Q: The target is a bacterial ArsR family transcriptional regulator, or possibly one domain of it: MNQLINLFKAFSDLNRLRVLAALSQHEELCACQITELLAITPASVSRHMNILISAHLVESRKEGRWVYYRLNRQNKQVNELVNWVMREFENDPAATETKERMAEILQYTPESLCQKQRQTSCSHKK

The starting design is a 66-residue minibinder: DEIEDFLEDLARNSRFRRAARRALRYYREYIAAERSNSSDAERAFRRFMRAFIRLVILMVLYRNSQ

Here is the predicted structure of the unmutated complex.
Amino acid sequence: MNQLINLFKAFSDLNRLRVLAALSQHEELCACQITELLAITPASVSRHMNILISAHLVESRKEGRWVYYRLNRQNKQVNELVNWVMREFENDPAATETKERMAEILQYTPESLCQKQRQTSCSHKK
Amino acid sequence: DEIEDFLEDLARNSRFRRAARRALRYYREYIAAERSNSSDAERAFRRFMRAFIRLVILMVLYRNSQ
């Protein structure tokens, strides 16, 4: 029962739907790629991702200073739920915009995006 | 039950009442199948979740169209 409430919260935001769409199309994204996609503050991105993690839809991993996100593929029911959500979302212009934005974002290395967004140590080039 | 109360409220007095009534009906079928330990519980859950997801997505997309 509590899981259903968390799923409702997770799906009840357009930015979180855009994140799920992006992670459905690309195996793993770093926090900087999601920040570029959503064009909101890093604190707001972190809050959205925590909601998705609490709903068990997304997993995170840290590698040094880097945070990466992926869909939780361990549970078949979660996979089916995300597929159903994406099917409903796909017909909305926001889904098309998300695909177009991701195509642009993926032309840059995660390192270059992090550097652009931060005044700090995301300086490694590819 | 928080989920049943939520769905009942939407089914009674919202622009989403048709989708909410569908989700509420399937929710009750799922709960009944769970309580009876029926082999249909998994199918009932899937039917409920599909209706529930549709309701939630309709609400999100409507809000963003305003």
């Amino acid at each position: 029962m509590n899981q259903l409430i968390n799923l409702f919260k997770a799906f009840s935001d357009l930015n979180r739907l855009r994140v799920l769409a992006a992670l459905s199309q690309h195996e793993e994204l770093c926090a900087c790629q999601i920040t570029e996609l959503l064009a909101i503050t890093p604190a707001s991105v972190s809050r959205h991702m925590n909601i998705l993690i609490s709903a068990h839809l997304v997993e995170s991993r840290k590698e040094g200073r880097w945070v990466y996100y992926r869909l939780n593929r361990q549970n078949k029911q979660v996979n089916e739920l995300v597929n159903w959500v994406m099917r409903e979302f796909e017909n909305d212009p926001a889904a098309t915009e998300t695909k177009e934005r991701m195509a642009e974002i993926l032309q840059y290395t995660p390192e270059s995006l992090c550097q652009k967004q931060r005044q700090t140590s995301c300086s490694h080039k590819k | 039950d928080e989920i049943e109360d939520f769905l009942e409220d939407l089914a009674r007095n919202s622009r989403f009442r048709r989708a909410a009534r569908r989700a509420l009906r399937y929710y009750r079928e799922y709960i009944a199948a769970e309580r009876s330990n029926s082999s249909d519980a998994e199918r009932a859950f899937r039917r409920f979740m599909r209706a529930f997801i549709r309701l939630v997505i309709l609400m999100v997309l409507y809000r963003n169209s305003q």

Where do the two meet?

A: All structures and outcomes here are computed predictions, with none measured experimentally. The site is largely hydrophobic and draws on two stretches of the target. One includes Leu4, Ile5, Phe8, Phe11, Leu14 and Leu17, with a loop at Ser12 and Asp13. The other includes Leu81, Trp84, Val85 and Phe89, along with acidic Glu80, Glu88 and Asp92. The binder's third helix contacts both stretches, while its first helix meets the target's N-terminal end.

Q: Compared with the starting design, does the p.Arg50Ile variant bind better?

A: No, predicted binding declines sharply. Arg50, on the binder's third helix, rests against target Trp84, and with isoleucine there the binder cannot be placed reliably. Arginine can lay its long chain and flat, charged tip along an aromatic ring, which a short, branched side chain probably cannot reproduce.

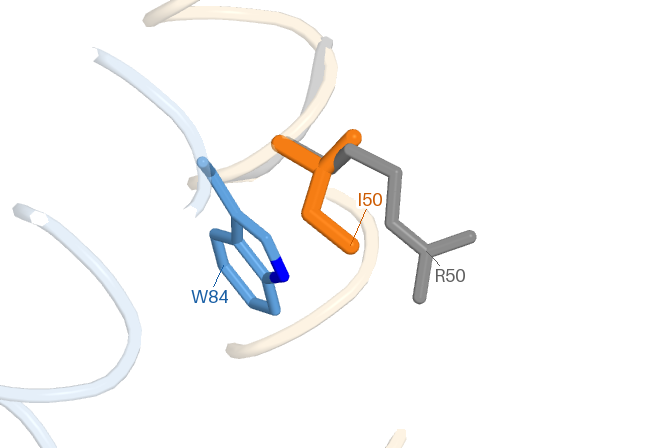
The p.Arg50Ile variant is laid onto the earlier pose near target Trp84, with the old side chain gray, the new one orange and target residues blue. The close-ups each come from a single predicted structure, whose polar contacts are dashed; the text counts only contacts that most of the models share.

Q: How would you characterise the impact of p.Arg54Glu on the bound state?

A: It is predicted to be strongly destabilised. Binder Arg54, a turn further along the third helix, lies against target Glu88 and forms a salt bridge with it. The variant has no dependable bound arrangement. A likely reason is that glutamate turns an attraction between opposite charges into repulsion between two acids.

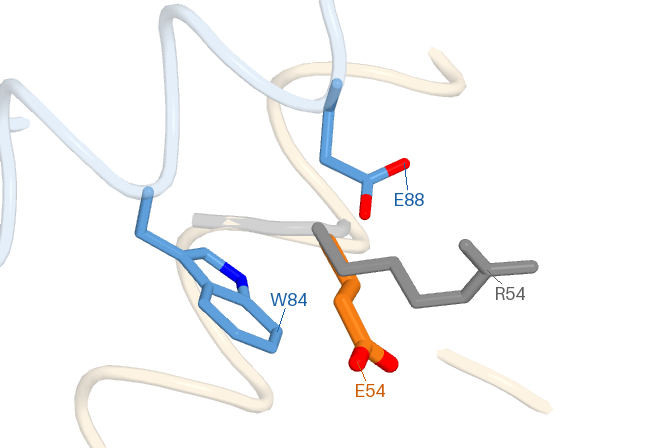
The p.Arg54Glu replacement is shown with target Trp84 and Glu88.

Q: Verdict on p.Phe45Ile/p.Arg46Lys/p.Val56Leu?

A: Detrimental, by prediction. All three sit on the binder's third helix. Beforehand, Phe45 only grazes target Leu4 and Gln77, Arg46 forms a salt bridge with target Glu80 and leans on Trp84, and Val56 meets target Phe8, Phe11 and Ser12. Afterwards, the binder's placement is uncertain. Each replacement keeps its hydrophobic or basic character but changes shape, and the loss cannot be assigned to any one of them.

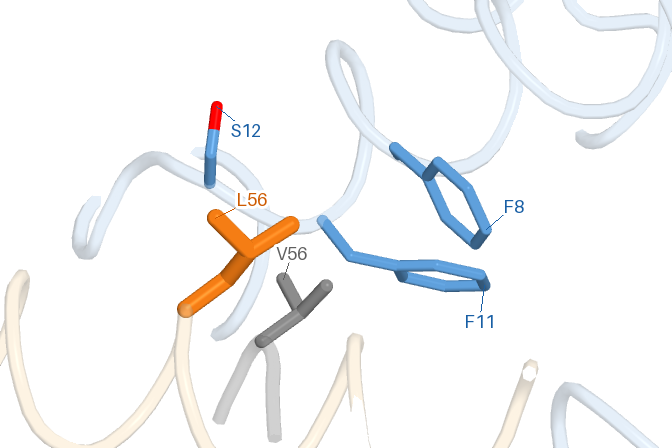
The p.Val56Leu replacement is shown with target Phe8, Phe11 and Ser12.

Q: What happens to binding if we go with p.Val60Lys?

A: It is expected to get much weaker. Val60, late in the binder's third helix, nestles against target Ser12, Asp13, Leu14 and Leu17. With lysine, no convincing complex emerges. Although the target's aspartate might seem a good partner, a long, charged side chain probably fits poorly beside the two leucines.

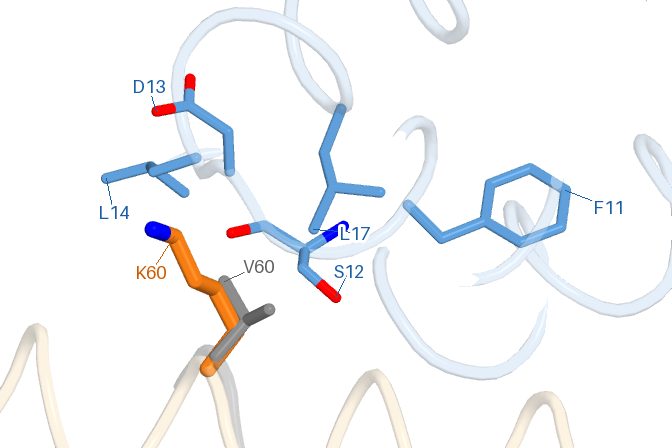
The p.Val60Lys variant is laid onto the earlier pose beside target Phe11, Ser12, Asp13, Leu14 and Leu17.

Q: Does p.Ile57Val disrupt the binder's association with the target?

A: No, association is predicted to be promoted, and this becomes the best design so far. Ile57, on the binder's third helix, touches target Leu17 and Glu88. Valine keeps both and adds target Val85, although binder Glu2 loses touch with target Ile5. Being one carbon smaller while still hydrophobic may let it settle more snugly.

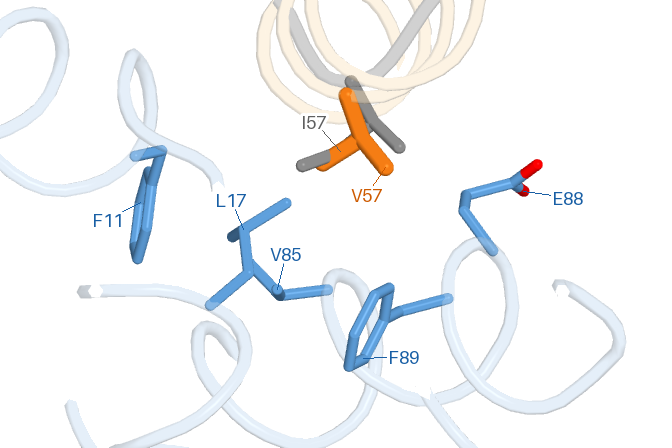
The p.Ile57Val replacement is shown among target Phe11, Leu17, Val85, Glu88 and Phe89.

Q: Against that design, does the p.Leu7Ile variant have improved binding?

A: No, modelled binding declines steeply. Leu7, on the binder's first helix, has no lasting contact with the target, yet the variant has no trustworthy placement. The contacts do not explain this. Isoleucine branches closer to the backbone and might disturb the binder's own packing.

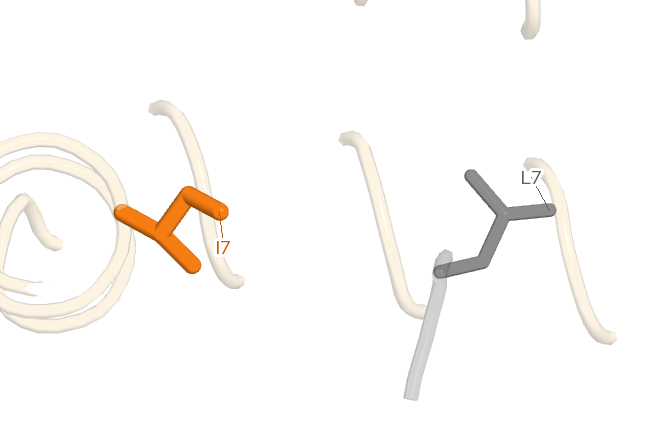
The p.Leu7Ile variant is shown laid onto the earlier pose.

Q: What is the impact of p.Ile3Val/p.Phe52Ala/p.Val56Ile on the bound state?

A: The modelled bound state is stabilised, and all three replacements carry forward. On the binder's first helix, Ile3 touches target Leu4, whereas Val3 reaches Ile5 too. On the third helix, Ala52 retains the contact with target Phe8, and Ile56 retains those with target Phe8, Phe11 and Ser12. Elsewhere, binder Glu2 and Phe6 pick up target Ile5, and binder Phe48 moves from target Leu4 to Phe8.

Removing a bulky ring while enlarging a neighbour may improve the fit around target Phe8, but no replacement can be credited individually.

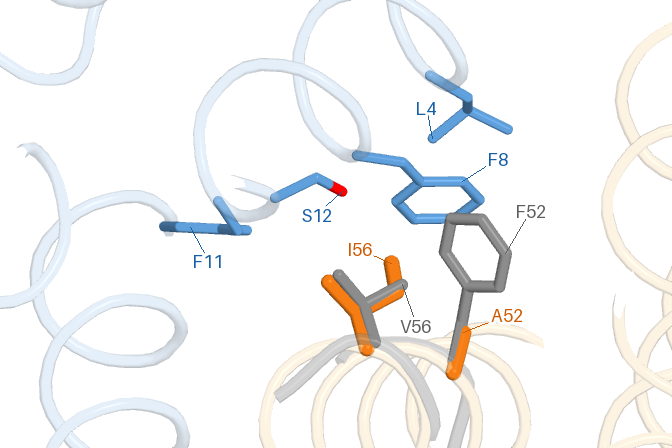
The p.Val56Ile and p.Phe52Ala replacements are shown with target Leu4, Phe8, Phe11 and Ser12.

Q: Verdict on p.Leu58Lys?

A: Beneficial in the prediction, making this the best design so far. Leu58, on the binder's third helix, just brushes target Glu88, and lysine makes no persistent target contact, so no new direct interaction explains the gain. Lysine may suit a solvent-facing position better, or offer longer-range attraction to this acidic part of the target.

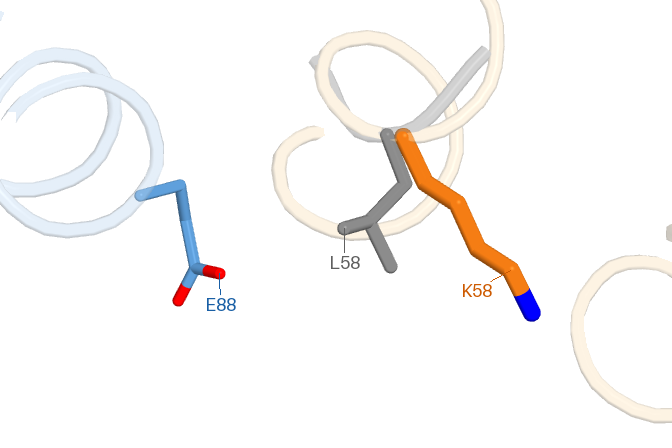
The p.Leu58Lys replacement is shown near target Glu88.

Q: What happens to binding with p.Arg50Phe?

A: Predicted binding gets far weaker. Where binder Arg50 lies against target Trp84, phenylalanine instead meets target Leu4, Gln77 and Leu81, and the binder shifts. Its Ile53 gains target Phe8 and its Arg54 gains target Trp84, but its first helix loses contacts: Glu2 and Phe6 leave target Ile5, and Val3 leaves target Leu4. Since isoleucine also fares badly here, hydrophobicity alone seems no substitute for arginine's fit against the tryptophan.

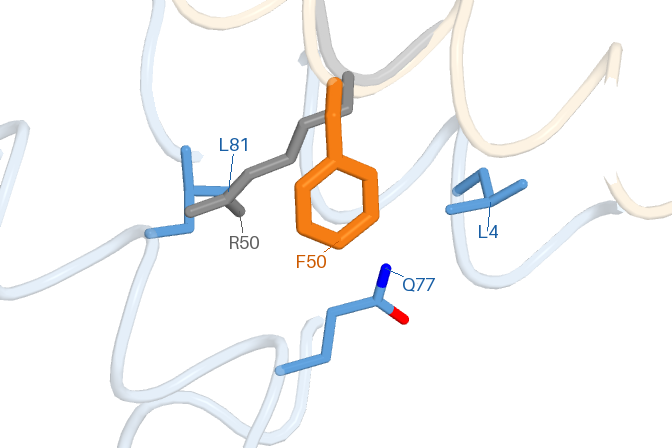
The p.Arg50Phe replacement is shown with target Leu4, Gln77 and Leu81, with the old binder laid onto the new pose.

Q: Does p.Ser39Pro disrupt association?

A: No, predicted association is essentially unaffected, and serine stays. This binder position is in the loop before the third helix, where neither residue steadily contacts the target. The loop apparently accommodates proline's restricted backbone.

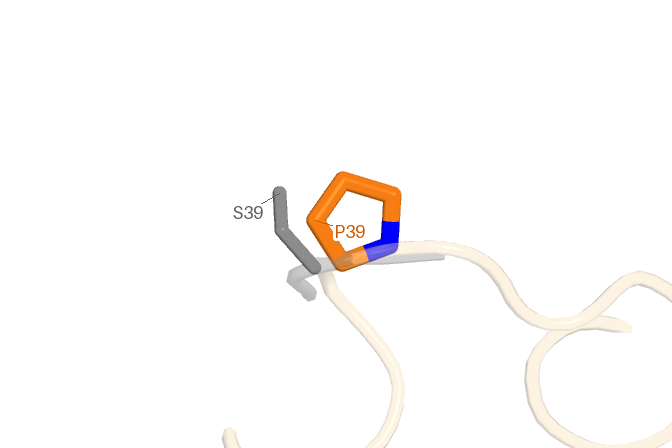
The p.Ser39Pro replacement is shown in close-up.

Q: Does p.Arg18Pro improve binding over the best design so far?

A: No, computed binding is on a par, so arginine remains. The position is on the binder's second helix and has no regular target contact before or after. Proline often breaks helices, but seems tolerated at this spot.

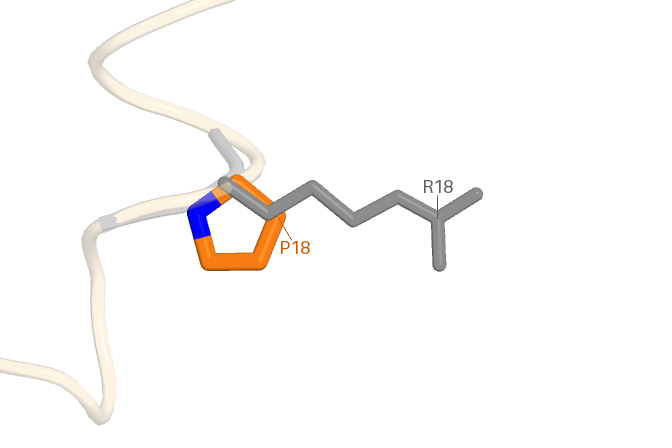
The p.Arg18Pro replacement is shown in close-up.

Q: How does p.Glu42Lys affect the bound state?

A: It is more or less unaltered in the prediction, and the replacement is not kept. Early in the binder's third helix, neither side chain holds a target contact. That may be why reversing a charge matters so little here compared with binder position 54.

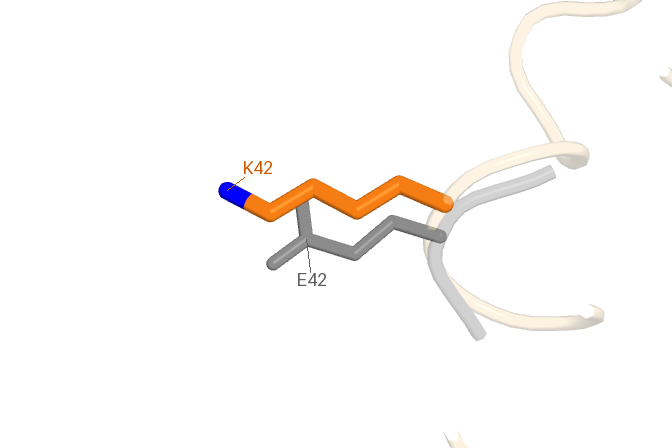
The p.Glu42Lys replacement is shown on the binder.

Q: Verdict on p.Ile31Leu?

A: Neutral, as modelled, so isoleucine stays. Ile31, on the binder's second helix, touches target Met1, and leucine does not maintain that contact. This suggests that the interaction with the very tip of the target chain contributes little.

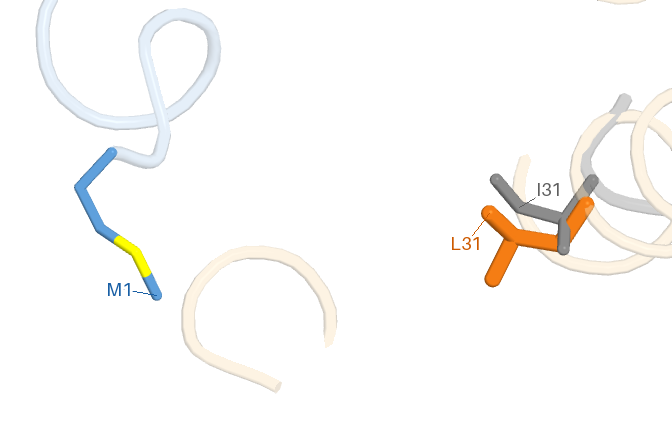
The p.Ile31Leu replacement is shown with target Met1.

Q: What happens to binding if we go with p.Asp40Glu?

A: Nothing really; predicted binding is roughly unchanged, and aspartate is retained. The replacement lengthens an acidic side chain at the start of the binder's third helix, where neither version engages the target consistently.

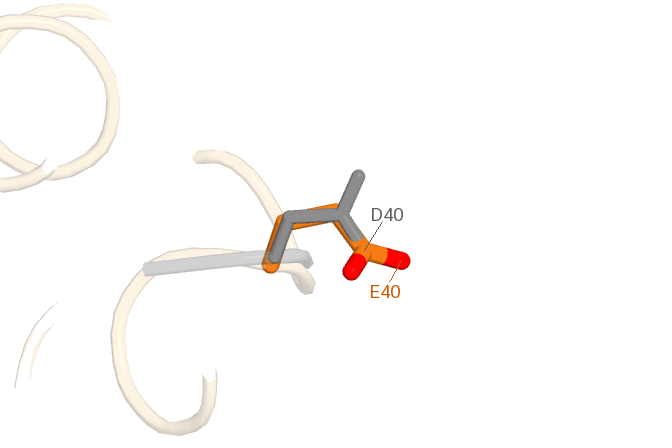
The p.Asp40Glu replacement is shown in close-up.

Q: Does p.Ala52Leu/p.Arg54Tyr/p.Val60Phe disrupt association?

A: Yes, it is predicted to be severely disrupted. On the binder's third helix, Ala52 meets target Phe8, Arg54 rests on target Glu88, and Val60 fits against target Ser12, Asp13, Leu14 and Leu17. The variant has no well-defined position on the target. Added bulk at 52 or 60 could crowd the interface, and tyrosine removes a positive charge beside an acid, but these effects cannot be separated.

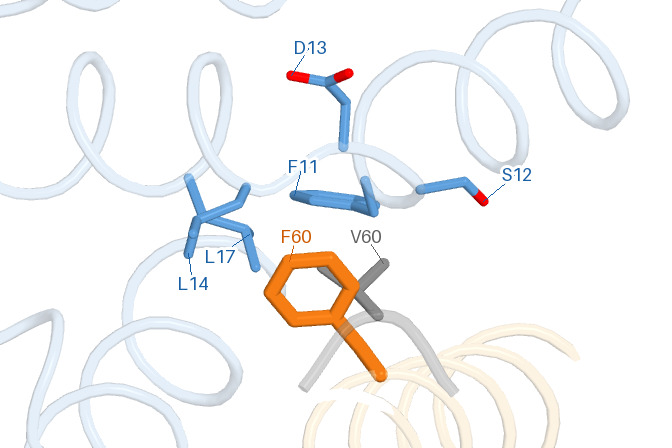
The p.Val60Phe replacement is shown with target Phe11, Ser12, Asp13, Leu14 and Leu17.

Q: Does the p.Phe48Trp variant bind better than the best design so far?

A: No, expected binding declines greatly. Phe48, on the binder's third helix, sits against target Phe8, whereas tryptophan contacts target Leu4. Binder Val3 loses that leucine, and binder Phe6 loses both target Ile5 and Phe8. The larger ring plausibly pushes the first helix away from the target.

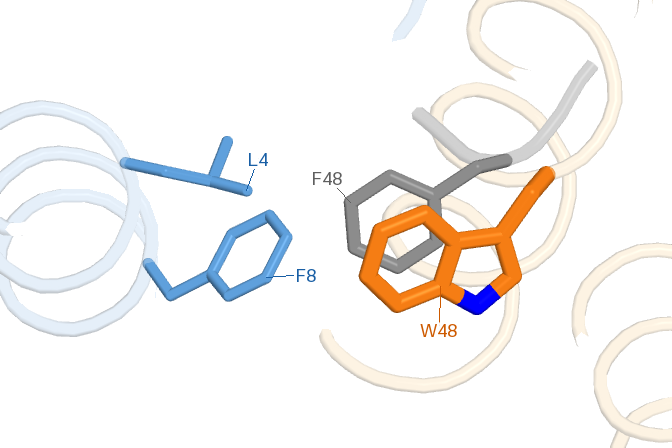
The p.Phe48Trp replacement is shown with target Leu4 and Phe8.

Q: How would you characterise the impact of p.Val57Lys?

A: The computed bound state is heavily destabilised. In the best design so far, Val57 on the third helix contacts target Val85, Glu88 and Phe89. With lysine, no credible docking is found. Since isoleucine is workable here and valine better, the position probably needs a compact hydrophobic group, despite the nearby glutamate.

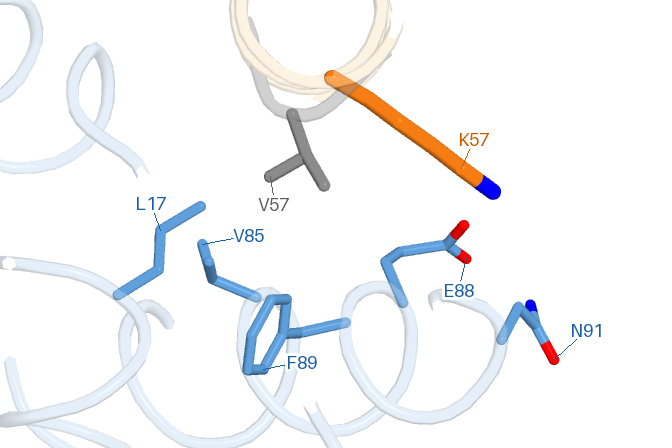
The p.Val57Lys replacement is shown with target Leu17, Val85, Glu88, Phe89 and Asn91.

Q: Which design is best overall?

A: It is the one carrying p.Ile3Val/p.Phe52Ala/p.Val56Ile/p.Ile57Val/p.Leu58Lys: DEVEDFLEDLARNSRFRRAARRALRYYREYIAAERSNSSDAERAFRRFMRAAIRLIVKMVLYRNSQ

It is predicted to bind far better than the starting design, and its interface is modelled with confidence.

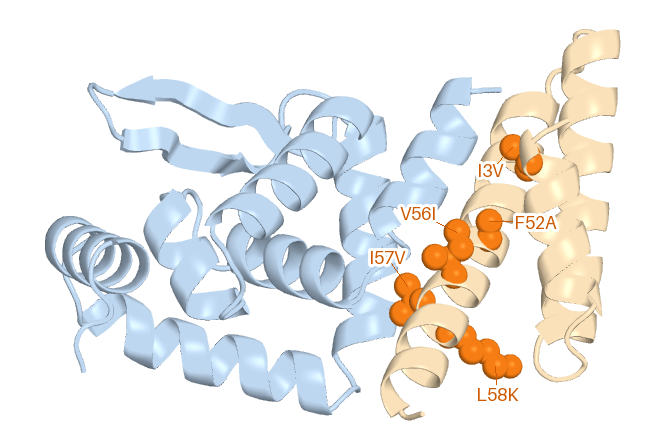
The whole final complex is shown with the target pale blue, the binder pale orange and the side chains that differ from the start as orange spheres.

Q: What does this target want from a binder?

A: The predictions favour a helix with a closely fitted hydrophobic face. Binder Phe48, Met49, Ala52 and Ile56 gather around target Phe8, while binder Ile53 spans target Phe11, Leu81, Trp84 and Val85. Compact valines suit binder position 57, against target Val85 and Phe89, and position 60, against target Leu14 and Leu17. From the first helix, Glu2, Val3 and Phe6 cover target Leu4, Ile5 and Phe8, and losing several of those contacts accompanies much weaker predicted binding.

Alongside that face, the predictions favour arginine at binder position 50, against target Trp84, and at 54, beside target Glu88, with lysine preferred over leucine at 58. Binder Arg46 pairs with target Glu80, though no variant isolates its contribution.

They argue against lysine at binder positions 57 and 60, an acid at 54, isoleucine or phenylalanine at 50, and tryptophan at 48. Most replacements away from the interface make little predicted difference, but binder Leu7 is best preserved, even though it has no lasting contact with the target.